Scientist: The target is cell wall / vacuolar inhibitor of fructosidase 2 from Arabidopsis thaliana. The site is a helical surface with nonpolar, polar and charged side chains.

The target sequence is: KSNTTTIIESTCKTTNYYKFCVSALKSDPRSPTADTKGLASIMVGVGMTNATSTANYIAGNLSATVKDTVLKKVLQDCSEKYALAADSLRLTIQDLDDEAYDYASMHVLAAQDYPNVCRNIFRRVKGLAYPVEIRRREASLRRICGVVSGILDRLVE

The starting design, an 80-residue minibinder, is: RPGETEEERALRIELEADAARYQRTMRAMGKLYRFLEAQKNAGGHSDEELADIEFKMAIAKDFYNSPSAEYDETQAELAQ

Colleague: All the structures and outcomes we discuss are computed predictions, unverified by measurement. The starting design has no reliable placement on the target, so its contacts are unknown.

Scientist: Call the best design so far the incumbent. If it acquires F63L/P67A, both in helix 2, which way does binding move?

Colleague: Probably nowhere; the prediction stays about flat, and the start remains the incumbent. L63 rests against the target's A110 and Y114, while A67 finds no lasting partner.

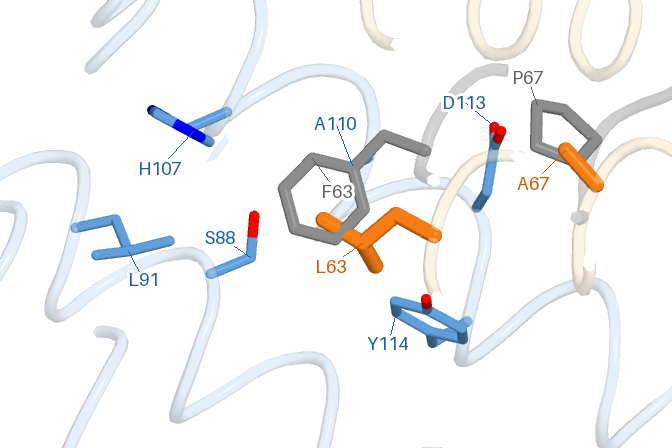
F63L/P67A near the target's A110 and Y114, with old side chains gray, new ones orange and target residues blue. Only one of the repeated predictions is pictured each time, with dashes for its possible hydrogen bonds; the discussion ignores those that don't recur across predictions.

Scientist: Briefly, what does L11E/Y22L/T25V, in helix 1, do to binding?

Colleague: It is predicted to impair it, so the step is dropped. With no reliable placement, contacts cannot explain why.

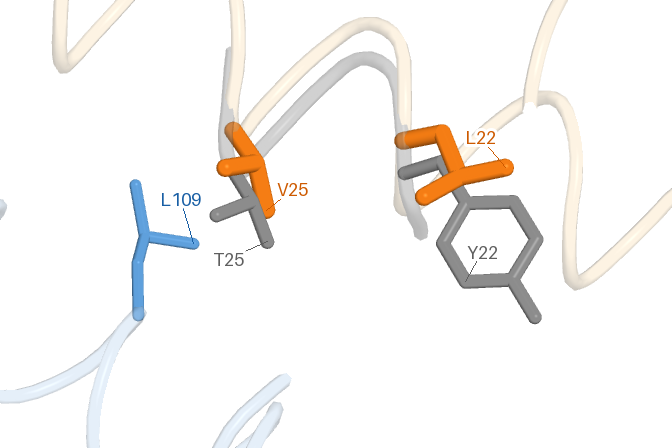
Y22L and T25V with the target's L109.

Scientist: True or false: Y22W alone changes binding very little.

Colleague: True, by the prediction. The larger aromatic ring leaves the placement unresolved, and the incumbent stays.

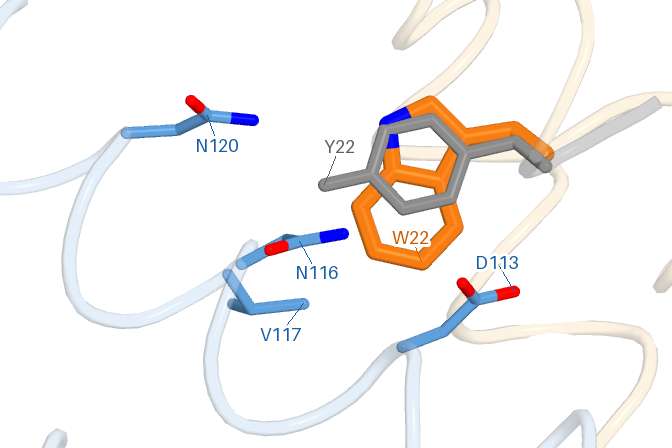
Y22W with the target's D113, N116, V117 and N120.

Scientist: Say we introduce R21Y/M29L/E73Y, spanning both helices. Gain, loss, or no real change?

Colleague: A predicted loss, so none is kept. The binder still has no settled position, and no single change can be blamed.

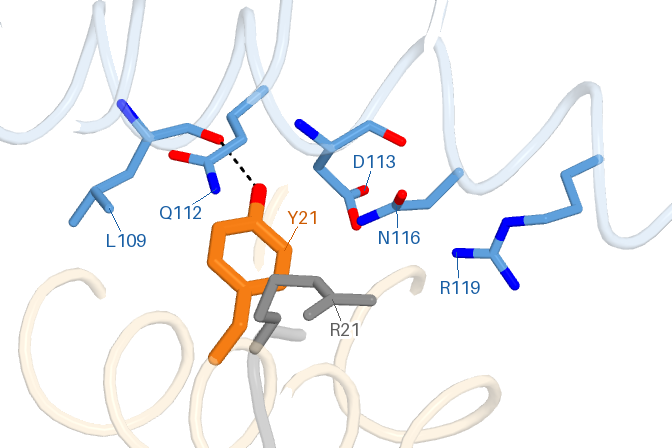
R21Y with the target's Q112, D113, N116 and R119.

Scientist: If the incumbent acquires R21E/F35K/I59D, the first two in helix 1 and the third in helix 2, where does binding go?

Colleague: Sharply upward in the prediction, and this becomes the incumbent. The binder now has a defined placement. K35 forms a salt bridge with the target's D102, and D59 lies against its Y103 and hydrogen-bonds to it. E21 hydrogen-bonds to the target's N116, though close to the similarly charged D113. Matching polar partners plausibly fix the helices in place, but the credit belongs to the set.

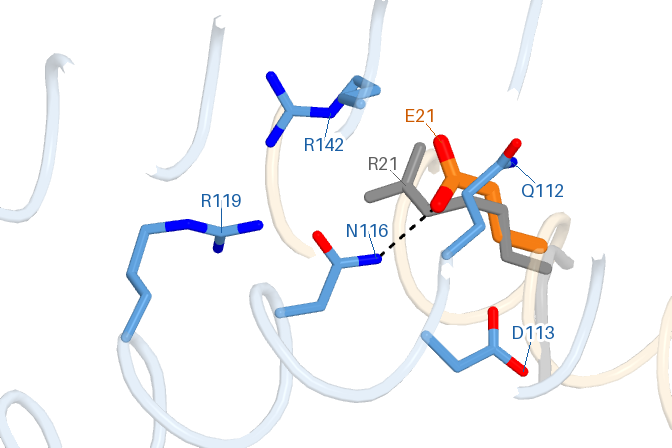
R21E with the target's D113, N116, R119 and R142.

Scientist: F55, in helix 2, only grazes the target's Y103. In short, what does F55Y do?

Colleague: It has no real predicted effect and is not kept. Y55 makes no lasting contact, suggesting that its hydroxyl has little to offer the interface.

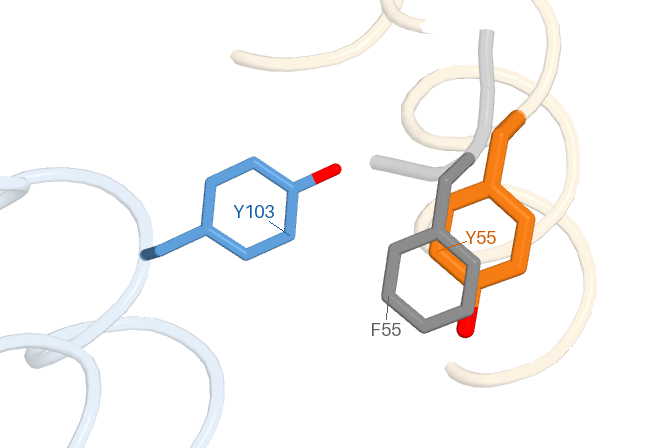
F55Y with the target's Y103.

Scientist: E70, in helix 2, rests on the target's V117 and forms a salt bridge with its R124. True or false: E70Q makes little difference.

Colleague: False; predicted binding improves, and Q70 joins the incumbent. It hydrogen-bonds to the target's D113, N120 and V117 backbone, and lies against N116 and V117. An amide can donate hydrogen bonds as well as accept them, which probably suits a spot near D113 better than an acid does. Elsewhere, the binder's D18 and E21 gain salt bridges to the target's R123 and R142, respectively.

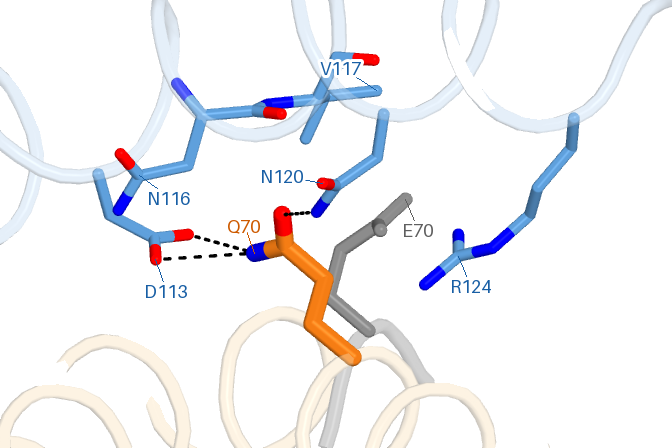
E70Q with the target's D113, V117, N120 and R124.

Scientist: L32, in helix 1, nestles against the target's D102, Y103 and M106. Say we make L32N. Gain, loss, or neither?

Colleague: A predicted loss, so leucine stays. N32 reaches only D102. The small polar amide probably cannot replace leucine's nonpolar contact with the tyrosine ring and methionine.

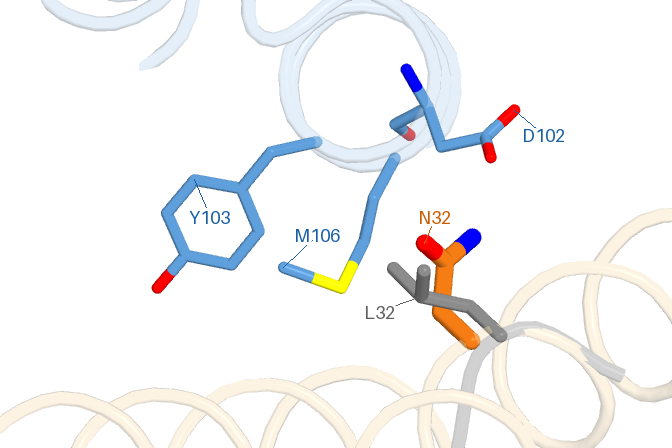
L32N with the target's D102, Y103 and M106.

Scientist: In helix 2, A60 brushes the target's M106, S66 hydrogen-bonds to its D113, and Q70 holds the network you describe. With A60Y/S66H/Q70H, which way does binding move?

Colleague: It is expected to stay about level, and the incumbent stands. Y60 leans on the target's Y103 and M106, and H66 on its Y114, while H70 keeps only the bond to D113. Added packing may offset the lost hydrogen bonds.

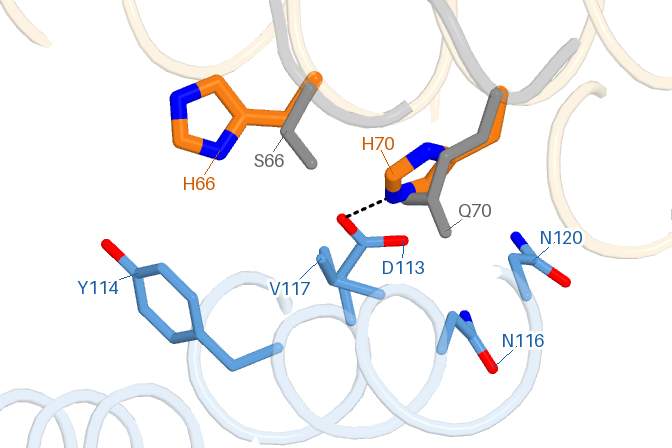
S66H and Q70H with the target's D113, Y114 and N120.

Scientist: E21 hydrogen-bonds to the target's N116 and pairs with its R142, while T74, in helix 2, skims its R123. Briefly, E21L/T74W and binding?

Colleague: The prediction is severely impaired, and the step is discarded. The binder no longer has a reliable placement. Leucine cannot make glutamate's polar bonds, which may be the cause, but the bulky tryptophan could also contribute.

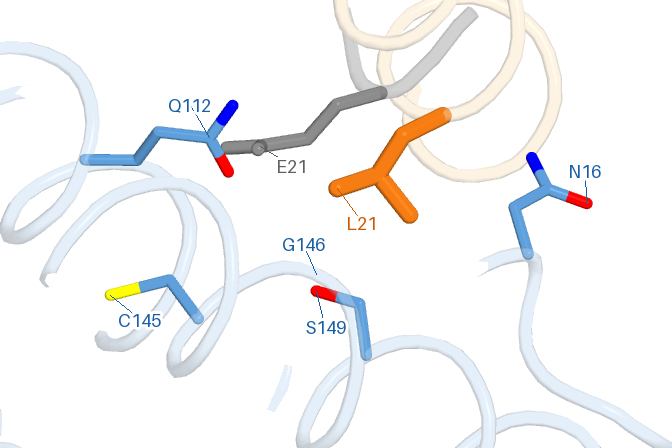
E21L with the target's Q112, C145 and S149, the old binder overlaid on the new pose.

Scientist: D59 contacts the target's Y103 and M106, P67 sits against its D113, and Q70 bonds to its D113, V117 and N120. True or false: D59I/P67H/Q70N hardly alters binding.

Colleague: False; modelled binding deteriorates, so the incumbent stays. The binder sits differently, with I59 against the target's M106, H67 hydrogen-bonded to its Q112, and N70 scarcely reaching its N116. Isoleucine cannot hydrogen-bond to Y103, and asparagine may be too short for glutamine's network, though the effects cannot be separated.

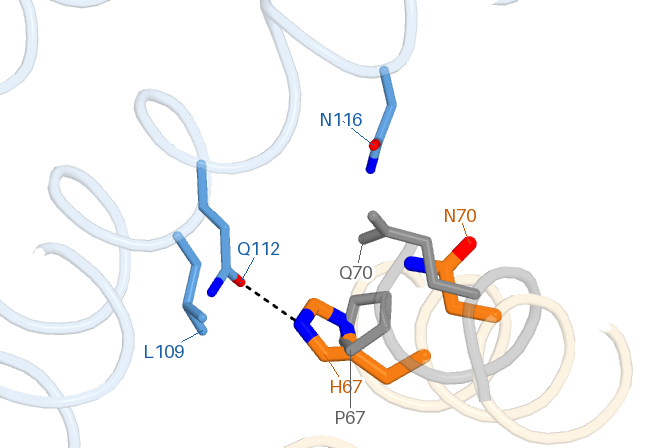
P67H and Q70N with the target's L109, Q112 and N116, the old binder overlaid on the new pose.

Scientist: L15, in helix 1, just reaches the target's R123. D59 bonds to its Y103, and F63 covers its M106, H107 and A110. Say we build in L15D/D59W/F63W. Gain, loss, or no real change?

Colleague: A large predicted loss, and nothing carries forward. D15 forms salt bridges with the target's R123 and R135, W59 meets its M106 and A110, and W63 its L109, A110 and D113. But the binder shifts, and its D18 and E21 lose their bridges to R123 and R142. The bulky rings may push the helices out of register.

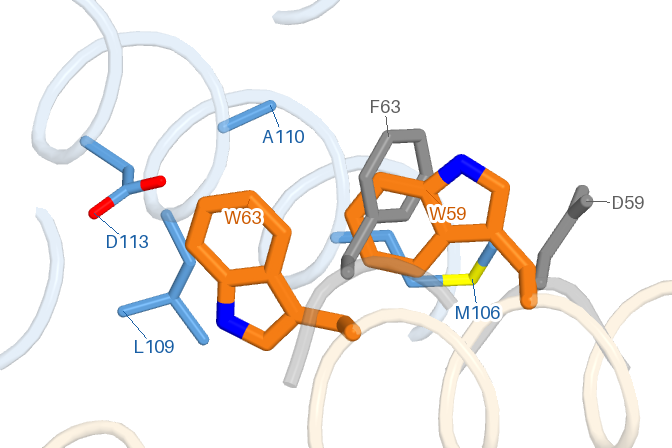
D59W and F63W with the target's M106, L109, A110 and D113, the old binder overlaid on the new pose.

Scientist: P2, in a loop, has no lasting target contact, and P67 rests on the target's D113. If the incumbent acquires P2A/P67L, where does binding head?

Colleague: Strongly upward in the prediction, making this the incumbent. A2 has no steady partner and L67 only brushes D113, so their contacts do not explain it. Removing proline may steady helix 2, but P67A brings no clear gain alongside F63L in the starting design, so any such benefit would depend on context. Neither change is tested alone.

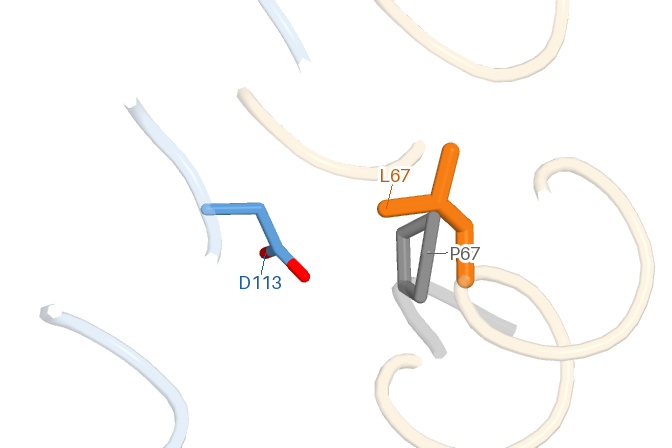
P67L with the target's D113.

Scientist: In helix 1, E14 forms salt bridges with the target's R119 and R135, L32 touches its D102, Y103 and M106, and K35 pairs with D102. In brief, what does E14Q/L32M/K35Y do?

Colleague: It greatly impairs predicted binding and is dropped. M32 still meets Y103 and M106, but Q14 only grazes R119, and Y35 has no steady partner. Losing salt bridges at both ends of the helix's contact face is a likely reason.

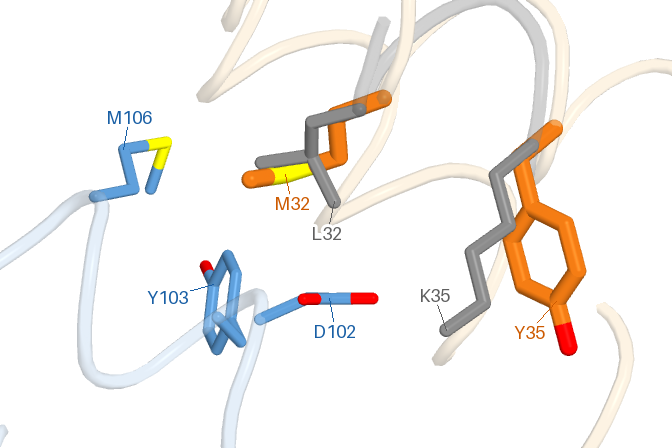
L32M and K35Y with the target's D102, Y103 and M106.

Scientist: F55 still skims the target's Y103. True or false: in this incumbent, F55Y changes binding very little.

Colleague: True; the prediction is about the same, so phenylalanine stays. Y55 also makes only glancing contact with Y103, as suits a position at the rim of the interface.

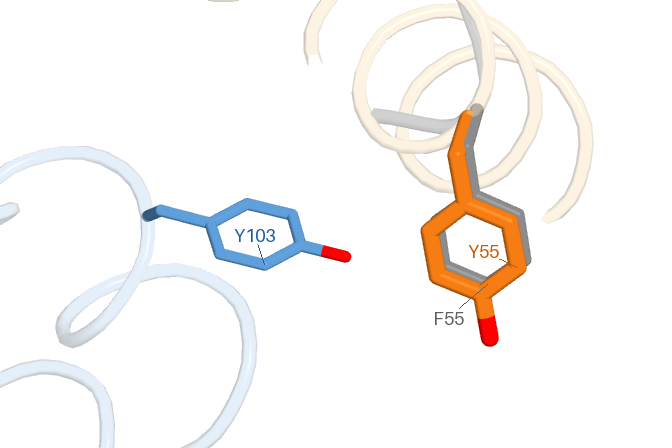
F55Y beside the target's Y103.

Scientist: Which design ranks best overall?

Colleague: The one carrying P2A/R21E/F35K/I59D/P67L/E70Q. Its predicted binding is far better than the start's, and its interface is modelled with confidence.

Its sequence is: RAGETEEERALRIELEADAAEYQRTMRAMGKLYRKLEAQKNAGGHSDEELADIEFKMADAKDFYNSLSAQYDETQAELAQ

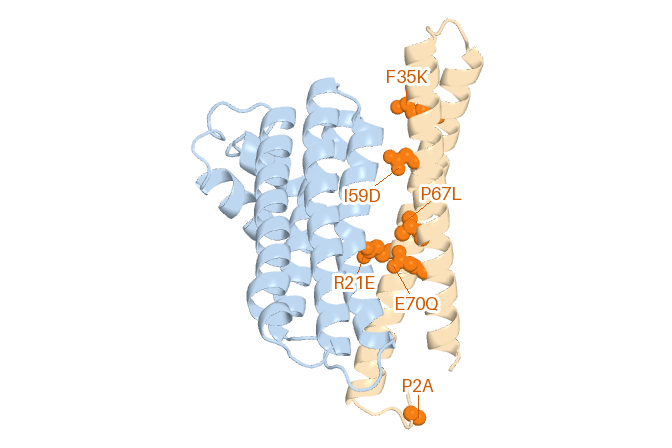
The whole final complex, with the target pale blue, the binder pale orange and side chains that differ from the start as orange spheres.

Scientist: So what does this target want from a binder?

Colleague: The predictions favor nonpolar packing bordered by matched charges. The binder's T25, M29, L32 and F63 cover the patch formed by the target's Y103, M106, L109 and A110. Acids face the target's arginines: E14 pairs with R119 and R135, D18 with R119, E21 with R142, E73 with R124, and E77 with R123.

They also favor lysine at binder position 35 for the target's D102, aspartate at 59 for its Y103, and glutamine at 70 for its D113 and N120. Single changes support L32 and Q70, while the rest depends on grouped changes or modelled contacts. A2 and L67 are favored as a pair, for unclear reasons, and position 55 accepts phenylalanine or tyrosine.

The predictions argue against a small polar residue at 32. Less directly, they argue against removing the charges at 14, 21, 35 and 59, and against crowding tryptophans into 59 and 63 together.